# Side-chain changes in a minibinder against biotin carboxyl carrier protein

The target is the biotin carboxyl carrier protein of Corynebacterium.

Target sequence: MGKNIAEQKHKEECDKVKTMFICAPFAGIVHYHVSPGQKIATGELVASVEAVKLEAPLVAPGPGVVAVVHYEDHVDVSGGDKLLELKEAE

Starting binder sequence: SYVYIIKYRKNGKTYIFKIRREKGTYNVMISLYEEDGEEPILTQNLRIKDEKELMEIIDAMIESILN

Computed backbone of the complex, before any changes:
Amino acid sequence: MGKNIAEQKHKEECDKVKTMFICAPFAGIVHYHVSPGQKIATGELVASVEAVKLEAPLVAPGPGVVAVVHYEDHVDVSGGDKLLELKEAE
Amino acid sequence: SYVYIIKYRKNGKTYIFKIRREKGTYNVMISLYEEDGEEPILTQNLRIKDEKELMEIIDAMIESILN
């Protein structure tokens, strides 16, 4: 009974870690420049989305670590699709 | 930082692009809202070359997400 209190408090602190999402601004082909587990800095290029006349370089909004890469490299994505999840570093 | 607003209207609905640009950088944050929305539909962090490219990206977002 008493041991579970300590585990619950650790879980609550971990739940305060912010997730940053990188989404496609428009439909196109995704190009990833990072991999799961990679440490990233604010403003670092993490992905791009290539359309016929336009390519959007997507950058990290803050320092963190790449947690999830949602698609294979060089596949078609739609506007609004989640491409990456980053865990914010303090 | 520098903040400005672009409004887009279609079929009686208004959408708001709030653009934040940090002084001395080419990194921008674009937040897209429905006019009466409290939370953005979408937030983007991009590296742009100039204002022309930013407008081209906004136009592409409109076509892909709103149209």

Every structure and binding effect described here is predicted by computation rather than measured in a laboratory.

## The pairing strand and the helix end

The first candidate makes the change N45A in the binder's fourth strand. N45 pairs with target V59 through backbone hydrogen bonding and rests against target V59 and P61.

Predicted binding is greatly improved, and this becomes the baseline, the design on which further changes are made. A45 keeps its contacts with V59 but leaves P61. The binder also shifts: its Q44 moves from target P25 to I22 and L58, while its L46 reaches P25. The smaller side chain probably lets the paired strands settle into a better fit.

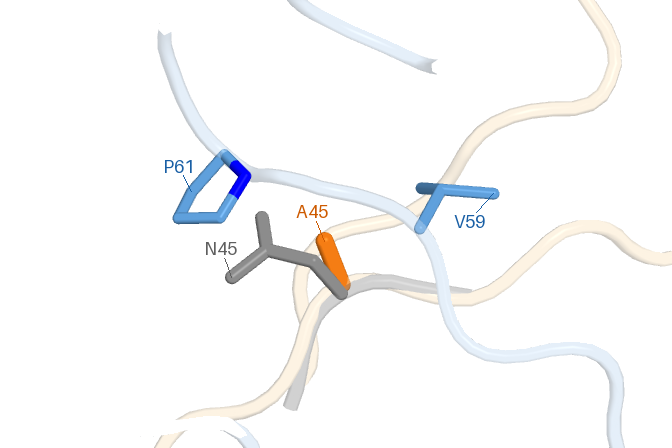
N45A beside target V59 and P61, with the old side chain in gray, the new one in orange and target residues in blue. Only one of the repeated predictions is pictured each time, with dashes for its possible hydrogen bonds; the text follows the consensus of the predictions, so the two can differ.

Next comes I65W, near the end of the binder's helix, where I65 lies against target G79. The change is predicted to weaken binding, so I65 stays. The tryptophan touches target G79 and G80 and hydrogen-bonds to the backbone of P25. However, binder S64 loses its hydrogen bond to G79, and binder I57 and L46 leave target F26 and P25, respectively. The large ring seems to gain contacts at its neighbors' expense.

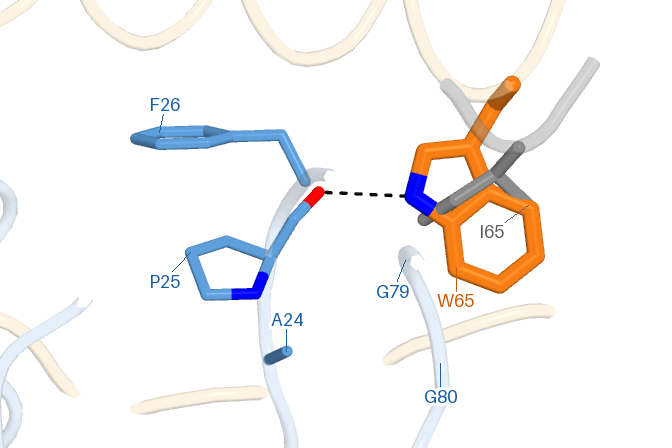
I65W with target A24, P25, F26, G79 and G80.

A45K and R47F arrive together. Binder A45 pairs with target V59, while binder R47 pairs with target P57, touches P57 and V59, and hydrogen-bonds to the backbone of G43.

This candidate comes out behind in the prediction and is dropped. Backbone pairing survives, but K45 brings back the P61 contact, F47 touches only P57, and binder L42 and L46 lose target C23 and P25. Renewed bulk at 45 or the loss of arginine's long polar reach could be responsible.

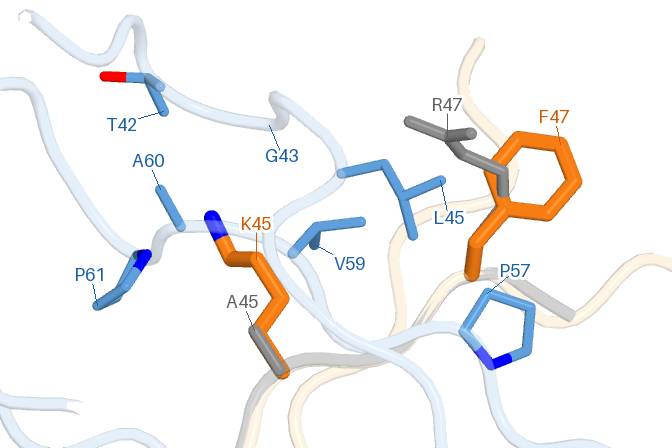
A45K and R47F near target G43, P57, V59 and P61.

Another candidate combines E56S and S64D in the helix. Binder E56 touches target L54; binder S64 sits against target F26 and hydrogen-bonds to the backbones of A27 and G79.

The pair is predicted to be harmful and is not kept. S56 still touches L54. D64 lies against F26 and A27 and keeps the bond to A27, but not to G79; binder L46 also leaves target P25. The missing bond is a plausible cause, though this pair cannot separate the two changes.

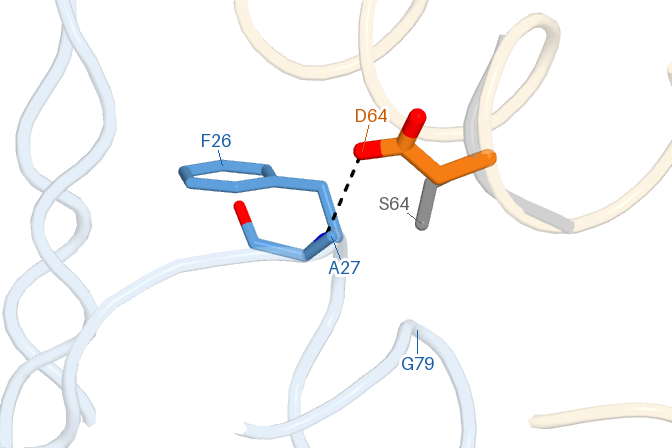
S64D among target F26, A27 and G79.

## Where strand and helix meet the target

L46W and I65A enlarge one hydrophobic side chain and shrink another. Binder L46 touches target P25 and L58, and binder I65 touches target G79. Predicted binding is sharply reduced, and the baseline stands. The candidate cannot be placed reliably on the target, so its contacts are unknown. Tryptophan may be too large for position 46, but trimming I65 could also contribute.

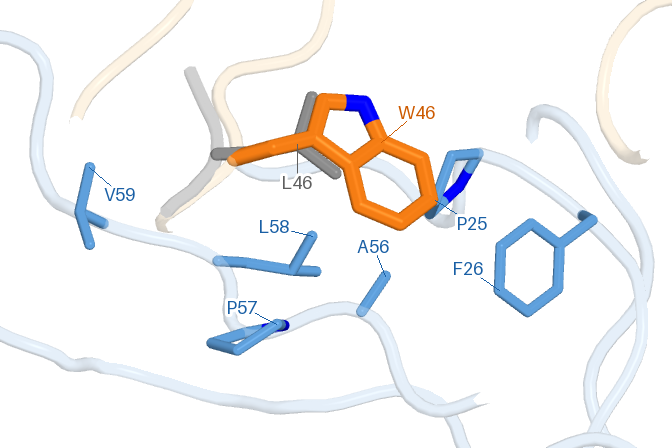
L46W overlaid on the baseline's pose, with target P25, F26 and A56 through V59.

E56L replaces the binder glutamate beside target L54 with a hydrophobic residue. Predicted binding is essentially unchanged, and the change is not adopted. Leucine touches L54 too, suggesting that extra hydrophobicity buys little here. Binder L46 again loses target P25, so that contact appears dispensable.

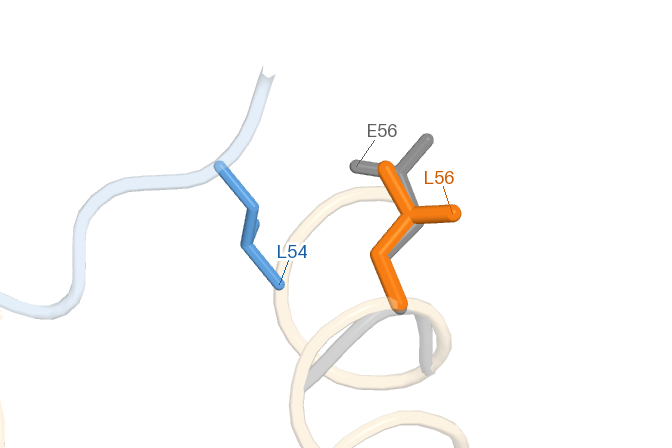
E56L next to target L54.

The next candidate joins L46V with E56Q. In the baseline, L46 contacts target P25 and L58, and E56 contacts target L54.

Together they are predicted to strengthen binding, and the baseline now carries N45A, L46V and E56Q. Q56 stays on L54, while V46 only grazes target P57, L58 and V59. The contacts do not explain the gain. Valine's preference for strands may help, as may removing a negative charge near an acidic target, but neither change is tested alone.

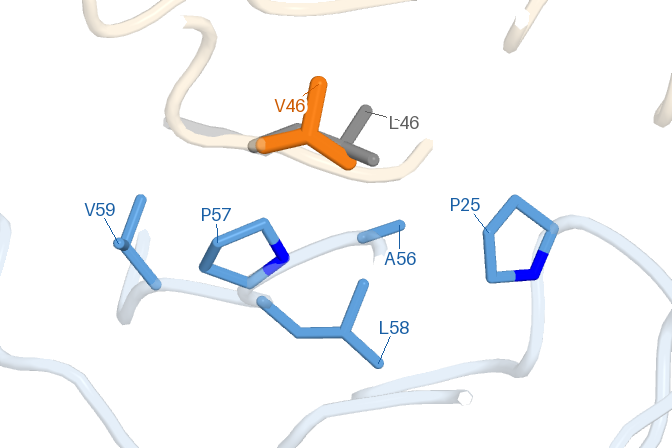
L46V with target P25 and A56 through V59.

## Hydrogen bonds to the target backbone, and outlying positions

Q44F alters a binder glutamine that lies against target I22 and L58 and hydrogen-bonds to the backbone of C23. It is predicted to destabilize the complex severely and is discarded.

F44 touches target P25 and L58, giving up I22 and the bond to C23. Binder A45 picks up target P61, and binder V46 settles against target A56 and P57. These additions evidently do not compensate, probably because a phenyl ring cannot satisfy the backbone group that the amide did.

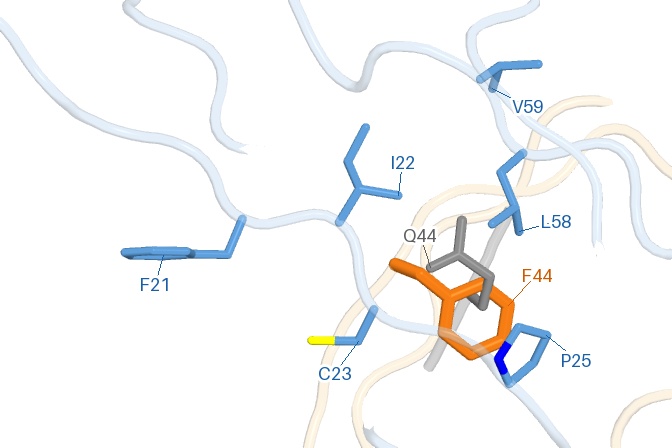
Q44F with target I22, C23, P25 and L58.

S64D now appears alone, replacing the serine that touches target F26 and bridges the backbones of A27 and G79. It comes out far behind in the prediction, so serine stays. D64 contacts F26 and A27 but again lacks the bond to G79. A serine hydroxyl can both donate and accept hydrogen bonds, whereas charged aspartate only accepts and is costly to bury, which likely makes it a poor match.

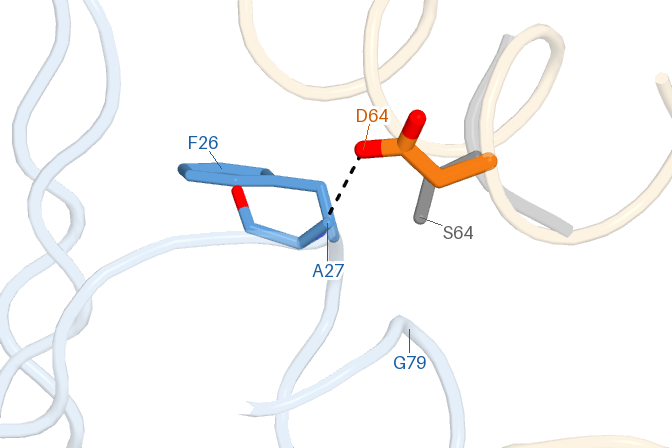
S64D beside target F26, A27 and G79.

Combining Q44F with S64D changes both the glutamine bonded to target C23 and the serine bonded to target A27 and G79. The combination is predicted to be very harmful and is set aside. Each new residue makes the contacts it makes alone, so the bonds to C23 and G79 are both absent. Neither change appears to rescue the other.

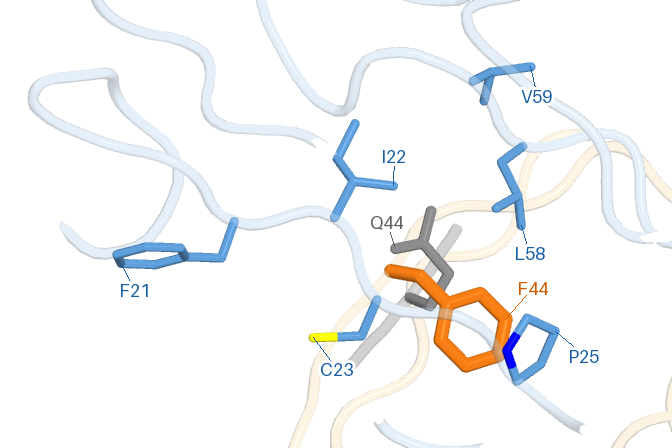
Q44F in the candidate with S64D, near target I22, C23, P25 and L58.

R20E reverses a charge in the binder's second strand, where R20 has no lasting contact with the target. It is predicted to be harmless but offers no gain, and R20 remains. E20 makes no persistent contact either, so the charge is probably too distant to matter.

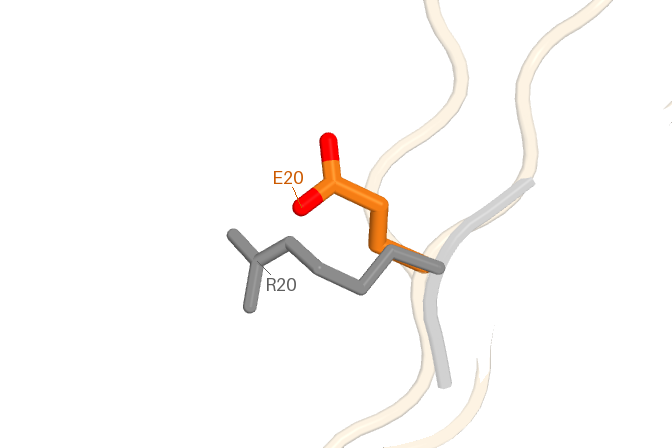
R20E, with no target residue near enough to draw.

D36G and S64D pair a binder loop position that does not engage the target with the serine bonded to target A27 and G79. Predicted binding is reduced, and neither is kept. G36 stays off the interface, and D64 once more lacks the G79 bond, the likely cause. The setback is smaller than with S64D alone, for reasons the contacts do not reveal.

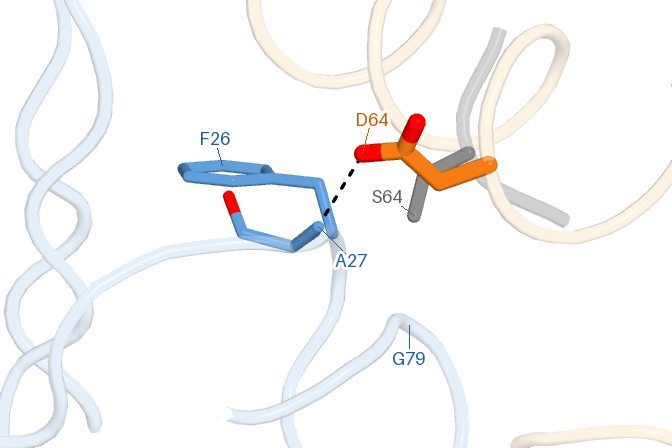
S64D in the candidate with D36G, near target F26, A27 and G79.

Q44F is next combined with I58V. Binder Q44 contacts target I22, C23 and L58, while binder I58, in the helix, has no regular target partner. This candidate is predicted to weaken binding greatly, leaving the baseline in place. V58 gains no contact, and the strand rearranges as with Q44F alone, which is probably enough to explain the result.

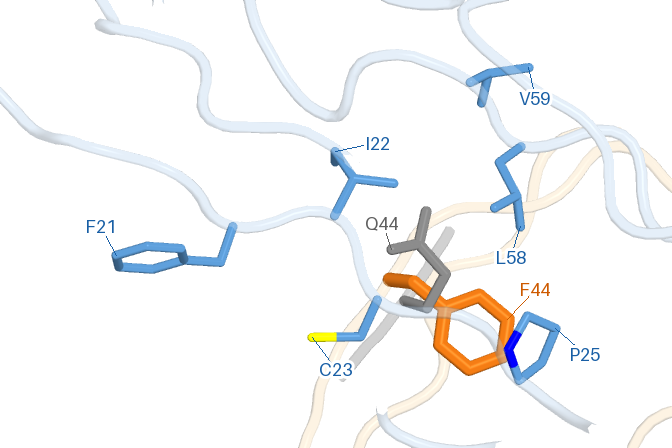
Q44F in the candidate with I58V, near target I22, C23, P25 and L58.

## The interface rim and the helix face

M29F changes a residue in the binder's third strand that only brushes target P61. The prediction puts it far behind, and methionine is retained. F29 presses on P61, and binder A45 now touches that proline too. A rigid ring here may disturb the fit gained with N45A, a change that removed a P61 contact.

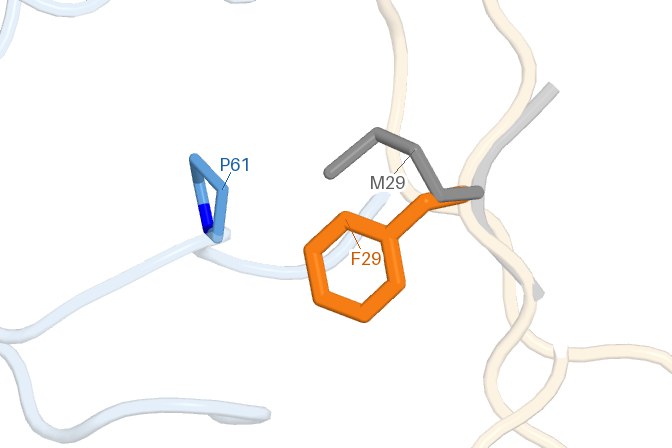
M29F beside target P61.

R47Y and A60Y introduce two tyrosines. Binder R47 pairs with target P57 and lies against P57 and V59, while binder A60 rests on target F26.

The changes are predicted to destabilize the complex and are dropped. Y47 keeps its P57 contacts but loses V59. Y60 keeps F26, adds target A51 and L54, and hydrogen-bonds to the backbone of K53. Both aromatic replacements for R47 lose V59, which may matter, but neither is isolated, and bulk at 60 could also be at fault.

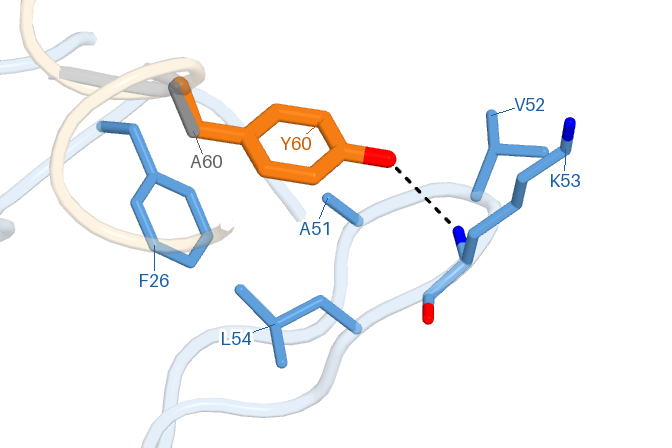
A60Y with target F26 and A51 through L54.

Y33F removes a hydroxyl from a third-strand binder residue with no sustained target contact. Predicted binding is about the same, so Y33 stays. F33 likewise remains off the interface, suggesting that the hydroxyl plays little part there.

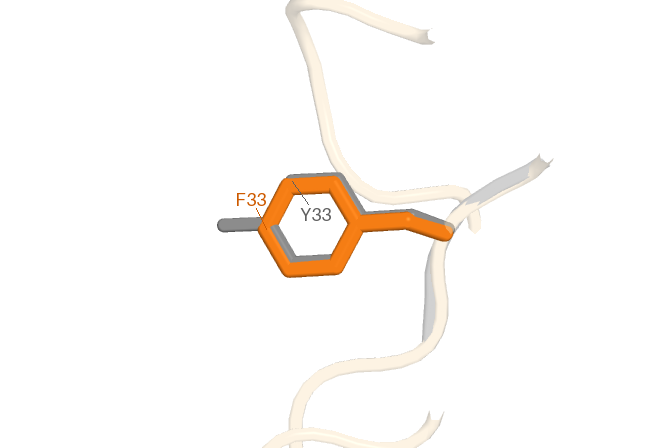
Y33F, with no target residue within drawing distance.

## The interface as a whole

The best design overall carries N45A, L46V and E56Q. It comes out far ahead of the start in the prediction, with a confidently modelled interface.

Final binder sequence: SYVYIIKYRKNGKTYIFKIRREKGTYNVMISLYEEDGEEPILTQAVRIKDEKELMQIIDAMIESILN

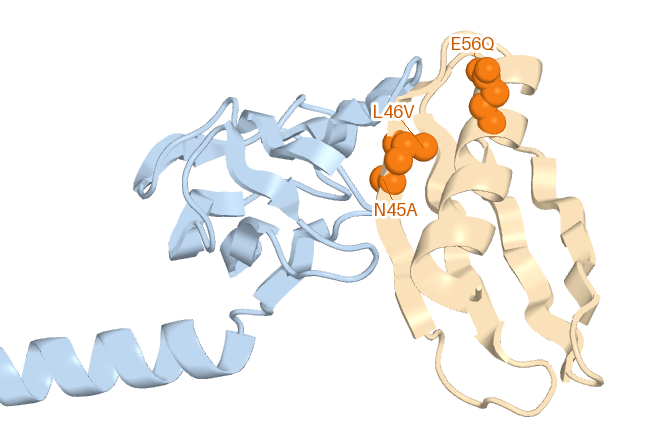
The whole final complex, with the target in pale blue, the binder in pale orange and the side chains changed by N45A, L46V and E56Q as orange spheres.

The predictions favor a binder strand whose positions 45 and 47 pair with the backbone of target V59 and P57. Small alanine is preferred at 45, and glutamine at 44 supplies a hydrogen bond to target C23, which binder L42 also touches. Valine at 46 and arginine at 47 are supported only by combined changes.

On the helix, the favored design covers target P25, F26, L54 and G79 with nonpolar I57, A60, M61 and I65. Position 64 suits a small hydroxyl that bridges target A27 and G79. Position 56 is more tolerant, with glutamine favored alongside V46.

The predictions argue against phenylalanine at binder 29 or 44, aspartate at 64 and tryptophan at 65, and less directly against large rings at 46, 47 or 60 and crowding near target P61. Preserving hydrogen bonds to this target's backbone appears more valuable than adding contacts with larger side chains.